User: The target is an allene oxide cyclase barrel-like domain-containing protein from an Acidimicrobiia bacterium.

Target sequence: MKVARSLSVICLAAAASIAGGTRVAGGPPQTSTETTRGLEETFVEVVPTCDNSGEPVTITTVSNVVEHITLFDDGREHSTFSQTGRFVAMSMDDPPAQVARGRFTLRGGFNANGNTVNGTFTFSVRGRTADGERISFHATEHFNVRPDGTVNEVFRCHD

Starting nanobody: QVKLEESGGGLVQAGGSLRLSCAASGSISIFYSVGWFRQAPGKEREFVADIRIRDDDTYYADSVKGRFTIYRDNYKNTVYLQMNSLKPEDTAVYYCNARRFPFSPGYWGQGTQVTVSS

Advisor: All structures and outcomes here are computed predictions, not measurements.

User: The first candidate has tyrosine in place of Arg52, phenylalanine in place of Arg54 and aspartate in place of Tyr59, all in CDR2 (numbered sequentially). The arginines form salt bridges with target Glu45, Glu141 and Glu153, and Tyr59 rests on target Val44 and Pro56. Does this weaken or strengthen the predicted grip?

Advisor: It weakens it greatly, leaving no reliable pose. Losing positive charge beside those glutamates is a plausible cause. The starting design remains the template, the best so far.

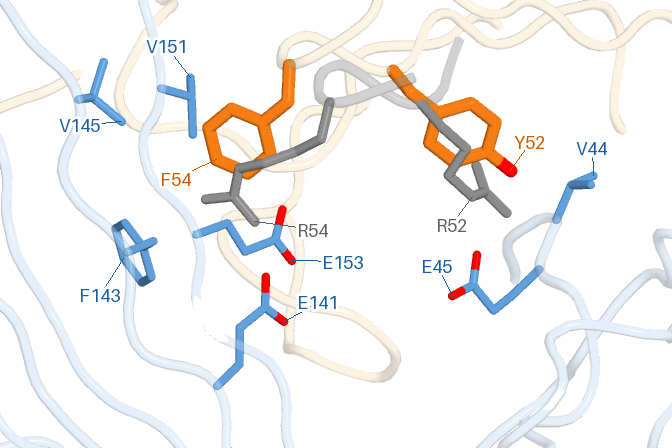
Tyrosine in place of Arg52 and phenylalanine in place of Arg54, with old side chains gray, new ones orange, and target residues including Glu45, Glu141 and Glu153 blue. Only one of the repeated predictions is pictured each time, with dashes for its possible hydrogen bonds; the text counts only contacts that most of the models share.

User: In CDR3, Pro105 touches target Leu7, Leu39, Val65 and Gln83. True or false: alanine in place of Pro105 would favor binding.

Advisor: False; predicted binding is about the same, and the template stays. The pose shifts and alanine's backbone hydrogen-bonds to target Gln83, perhaps offsetting lost contacts.

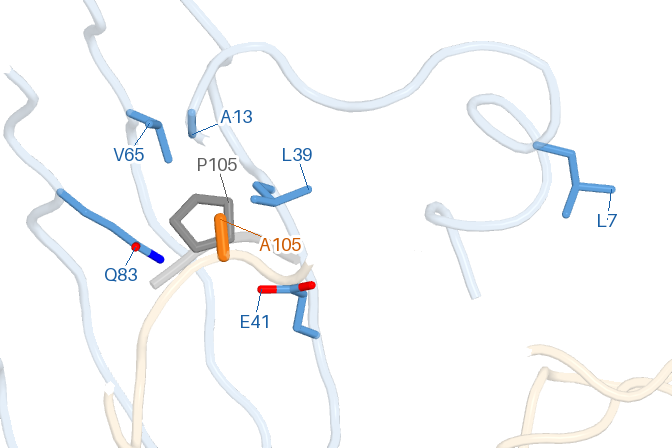
Alanine in place of Pro105, with target Leu7, Leu39, Val65 and Gln83.

User: Binder Pro102 lies against target Phe121 and Phe123. How does leucine in place of Pro102 affect the favorability of binding?

Advisor: It falls steeply in the prediction, with no dependable pose. Proline's compact, rigid ring may shape CDR3 to fit these aromatics.

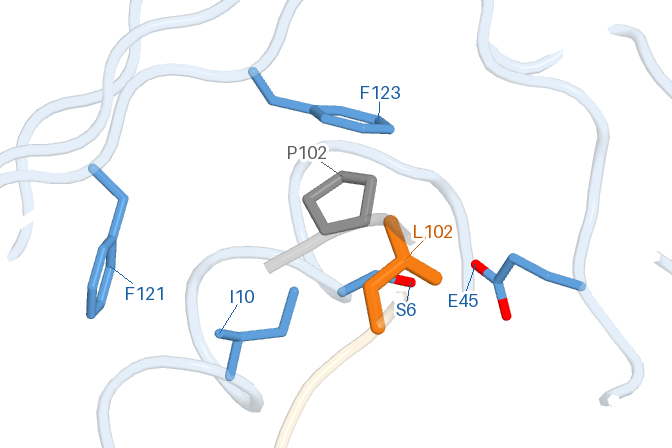
Leucine in place of Pro102, with target Phe121 and Phe123.

User: Binder Tyr107 touches target Cys11. If I introduce tryptophan in place of Tyr107, phenylalanine in place of Arg52 and tyrosine in place of Pro105, does binding go down?

Advisor: Yes, predicted binding drops. In a shifted pose, Tyr105 hydrogen-bonds to target Glu67, Trp107 has no steady partner, and Phe52 meets target Arg5. Losing the salt bridge to target Glu45 may outweigh the gains.

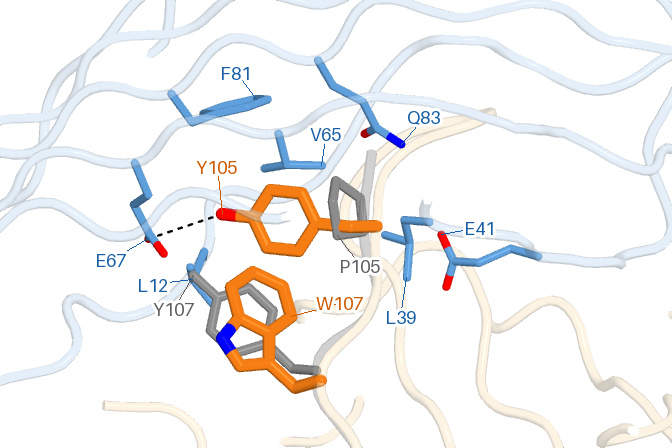
Tyrosine in place of Pro105 and tryptophan in place of Tyr107, with target Val65, Glu67 and Gln83.

User: Binder Ser104 only grazes target Gln83 and Leu106. Describe how a candidate with aspartate in place of Ser104 compares with the template.

Advisor: It is predicted to bind far more weakly and cannot be placed reliably. Burying a charge near hydrophobic target residues is probably costly.

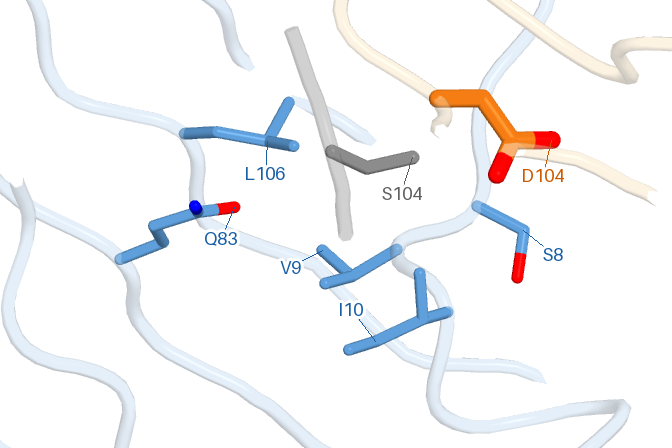
Aspartate in place of Ser104, with target Gln83 and Leu106.

User: Binder Phe103 nestles among target residues including Phe43, Ile59, Phe87, Phe104 and Phe123. Sort tyrosine in place of Phe103, aspartate in place of Ser104 and glutamine in place of Tyr107, together: stronger, weaker or no change?

Advisor: Much weaker, as modelled, with no trustworthy pose. The aspartate is damaging alone, so the other mutations cannot be judged.

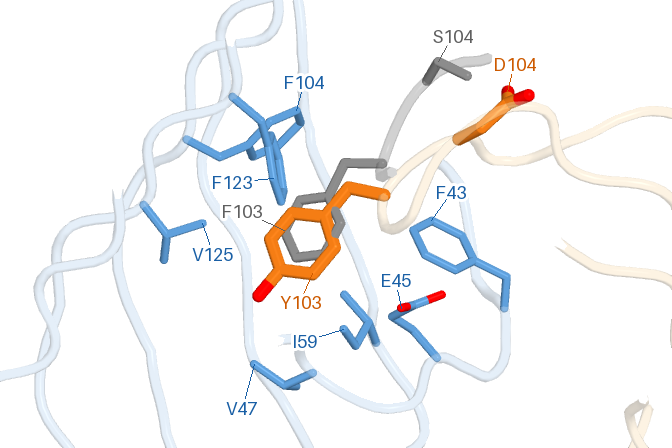
Tyrosine in place of Phe103 and aspartate in place of Ser104, with target Phe43, Phe104 and Phe123.

User: In CDR1, Ile30 touches target Val117, while Val34 has no steady contact. Do phenylalanine in place of Ile30, methionine in place of Val34 and alanine in place of Pro105 weaken or strengthen the grip?

Advisor: They strengthen the predicted grip, and this becomes the template. Neither Phe30 nor Met34 contacts the target steadily, but the pose shifts, Ala105's backbone bonds to target Gln83, and binder Arg99 gains a salt bridge to target Glu45. The benefit may be indirect, and no single mutation can take the credit.

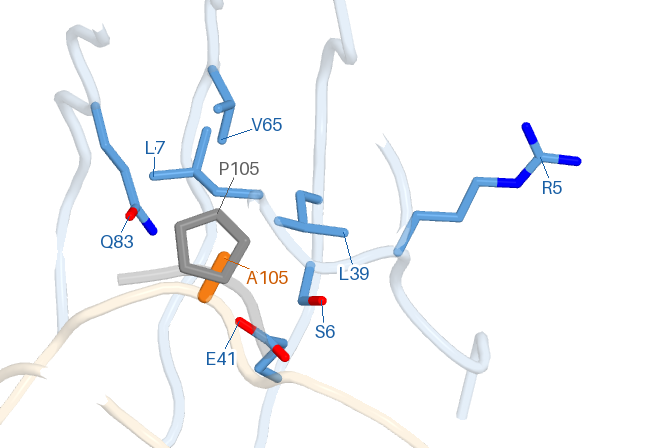
Alanine in place of Pro105, with target Leu39, Glu41 and Gln83.

User: Binder Arg100 now pairs with target Glu141 and touches Phe143. True or false: histidine in place of Arg100, threonine in place of Tyr59 and tyrosine in place of Ser104 would favor binding.

Advisor: False; they strongly disfavor predicted binding, and no convincing pose emerges. A lost salt bridge, reduced packing or crowding at binder position 104 could each contribute.

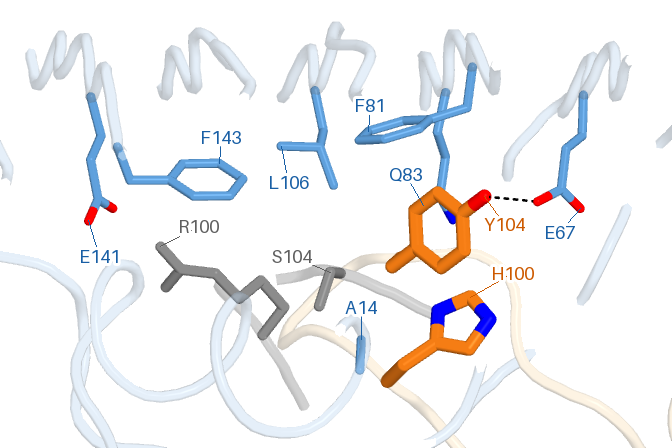
Histidine in place of Arg100 and tyrosine in place of Ser104, with target Gln83, Glu141 and Phe143.

User: Binder Ala105 bonds to target Gln83, and Tyr107 now lacks a steady partner. How is favorability affected by threonine in place of Arg100, tyrosine in place of Ala105 and glutamate in place of Tyr107?

Advisor: Computed favorability goes down sharply. Tyr105 reaches target Glu67 in a shifted pose, but Thr100 merely brushes target Ile10 and Ala13. Binder positions 99 and 100 both lose their salt bridges, which likely matters more.

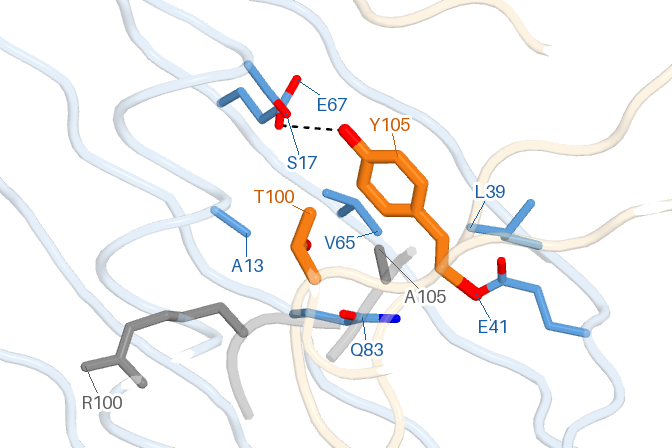
Threonine in place of Arg100 and tyrosine in place of Ala105, with target Ala13, Glu67 and Gln83.

User: Binder Gly106 bonds through its backbone to target Glu41, Arg52 currently has no steady contact, and Phe103 fills its aromatic pocket. If I introduce glutamine in place of Arg52, valine in place of Phe103 and arginine in place of Gly106, does binding go down?

Advisor: Yes, predicted binding plunges, and the pose is uncertain. Valine may underfill the pocket, though the bulky arginine could also interfere.

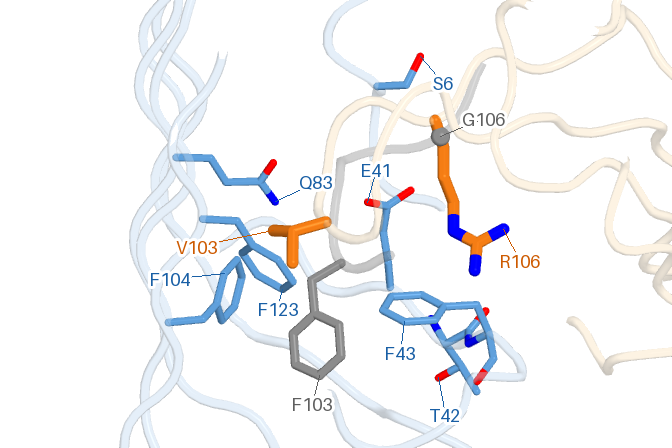
Valine in place of Phe103 and arginine in place of Gly106, overlaid on the template's pose, with target Glu41, Phe43 and Phe123.

User: Describe the binding with histidine in place of Phe103, again alongside glutamine in place of Arg52 and arginine in place of Gly106.

Advisor: It is expected to be far weaker than the template's, again without a credible pose. Histidine may be too polar for the pocket, but the shared mutations could explain both results.

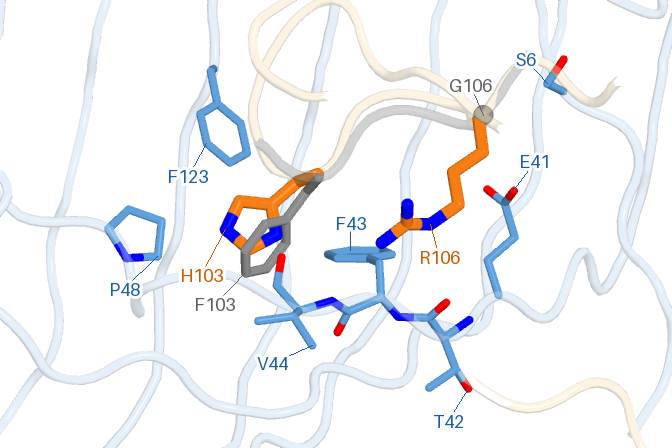
Histidine in place of Phe103 and arginine in place of Gly106, overlaid on the template's pose, with target Glu41, Phe43 and Pro48.

User: Sort serine in place of Gly106, the backbone partner of target Glu41: stronger, weaker or no change?

Advisor: Much stronger in the prediction, making this the template. Serine keeps the backbone bond and adds a side-chain hydrogen bond to target Glu41. The pose shifts, bringing binder Phe30 and Phe101 against target Phe143, so the gain may reflect a better overall fit as well as the local contact.

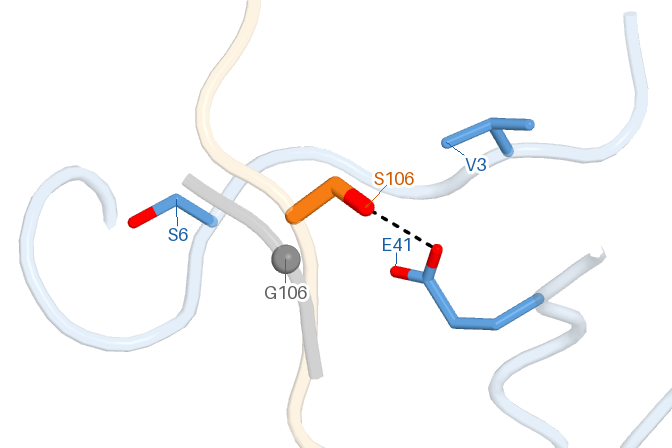
Serine in place of Gly106, with target Val3, Ser6 and Glu41.

User: Binder Asp57 skims target Asn52, Arg99 contacts target Phe43 and Glu45, and Phe101 sits among target Phe81, Leu106, Phe121 and Phe143. Do glycine in place of Asp57, isoleucine in place of Arg99 and arginine in place of Phe101 weaken or strengthen the grip?

Advisor: They weaken the modelled grip severely, leaving no settled pose. Likely causes are the lost salt bridge and a charge entering a hydrophobic patch.

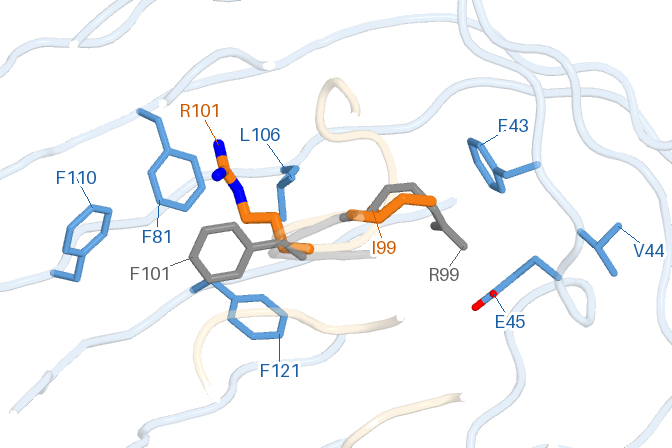
Isoleucine in place of Arg99 and arginine in place of Phe101, overlaid on the template's pose, with target Glu45, Phe81 and Phe121.

User: Binder Tyr59 still rests on target Val44 and Pro56. True or false: tryptophan in place of Tyr59 would favor binding.

Advisor: False; predicted binding is essentially unaffected, so tyrosine stays. Tryptophan keeps both contacts and adds target Glu45 and Val46, suggesting that the smaller ring already supplies the useful packing.

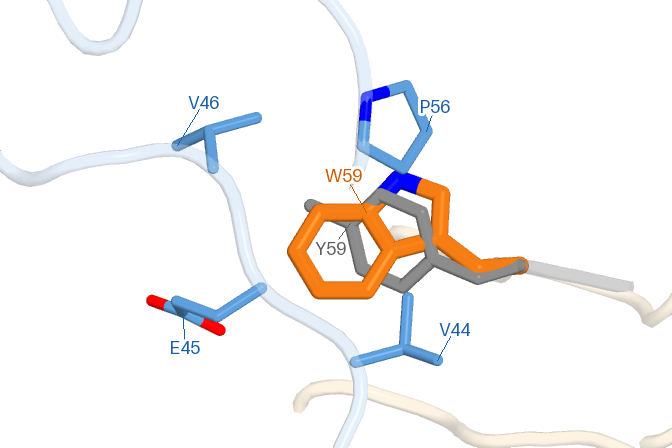
Tryptophan in place of Tyr59, with target Val44, Glu45, Val46 and Pro56.

User: Binder Ser106 bonds to target Glu41 through backbone and side chain. How does leucine in place of Ser106 affect favorability?

Advisor: It is about level in the prediction, and serine stays. Leucine keeps the backbone bond and leans against target Glu41, so serine's hydroxyl seems dispensable. Replacing flexible glycine may be what helps.

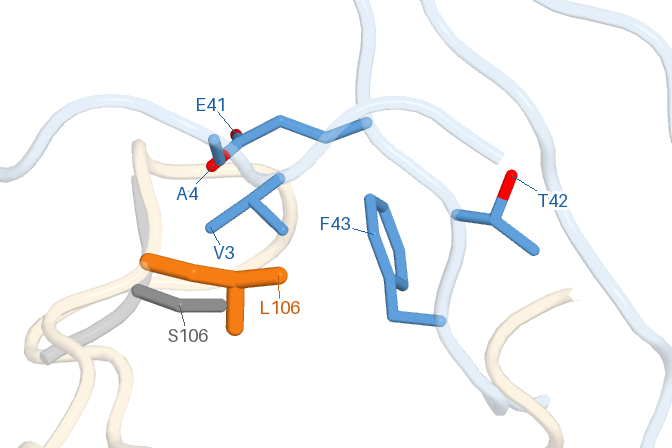
Leucine in place of Ser106, with target Glu41, Thr42 and Phe43.

User: Which design is best overall, and what does this target want?

Advisor: The best has phenylalanine in place of Ile30, methionine in place of Val34, alanine in place of Pro105 and serine in place of Gly106. It is predicted to bind far better than the start.

Its sequence: QVKLEESGGGLVQAGGSLRLSCAASGSISFFYSMGWFRQAPGKEREFVADIRIRDDDTYYADSVKGRFTIYRDNYKNTVYLQMNSLKPEDTAVYYCNARRFPFSASYWGQGTQVTVSS

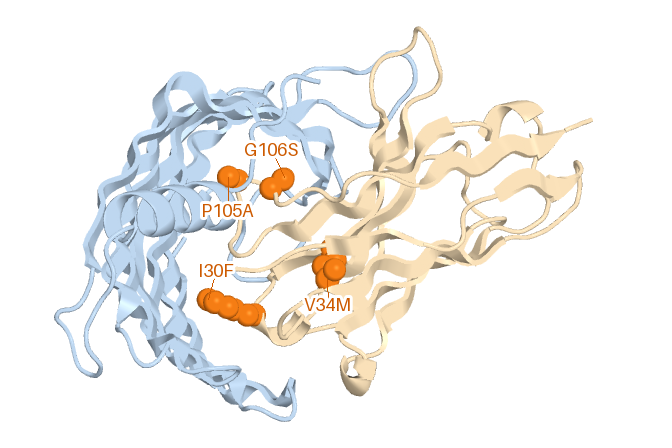
The final complex, with the target pale blue, the binder pale orange and the mutated side chains as orange spheres.

The predictions favor a hydrophobic CDR3 tip, with binder Phe101, Pro102 and Phe103 against the target's phenylalanine-rich surface. Around it, binder Arg52 and Arg99 pair with target Glu45, and Arg54 with target Glu141 and Glu153. Of these binder residues, only Pro102 is tested alone.

Elsewhere on the binder, they favor serine or leucine over glycine at 106, and accept tyrosine or tryptophan at 59 and proline or alanine at 105. They disfavor leucine at 102, aspartate at 104, and combinations that remove the salt-bridging arginines or make the tip's phenylalanines smaller or more polar.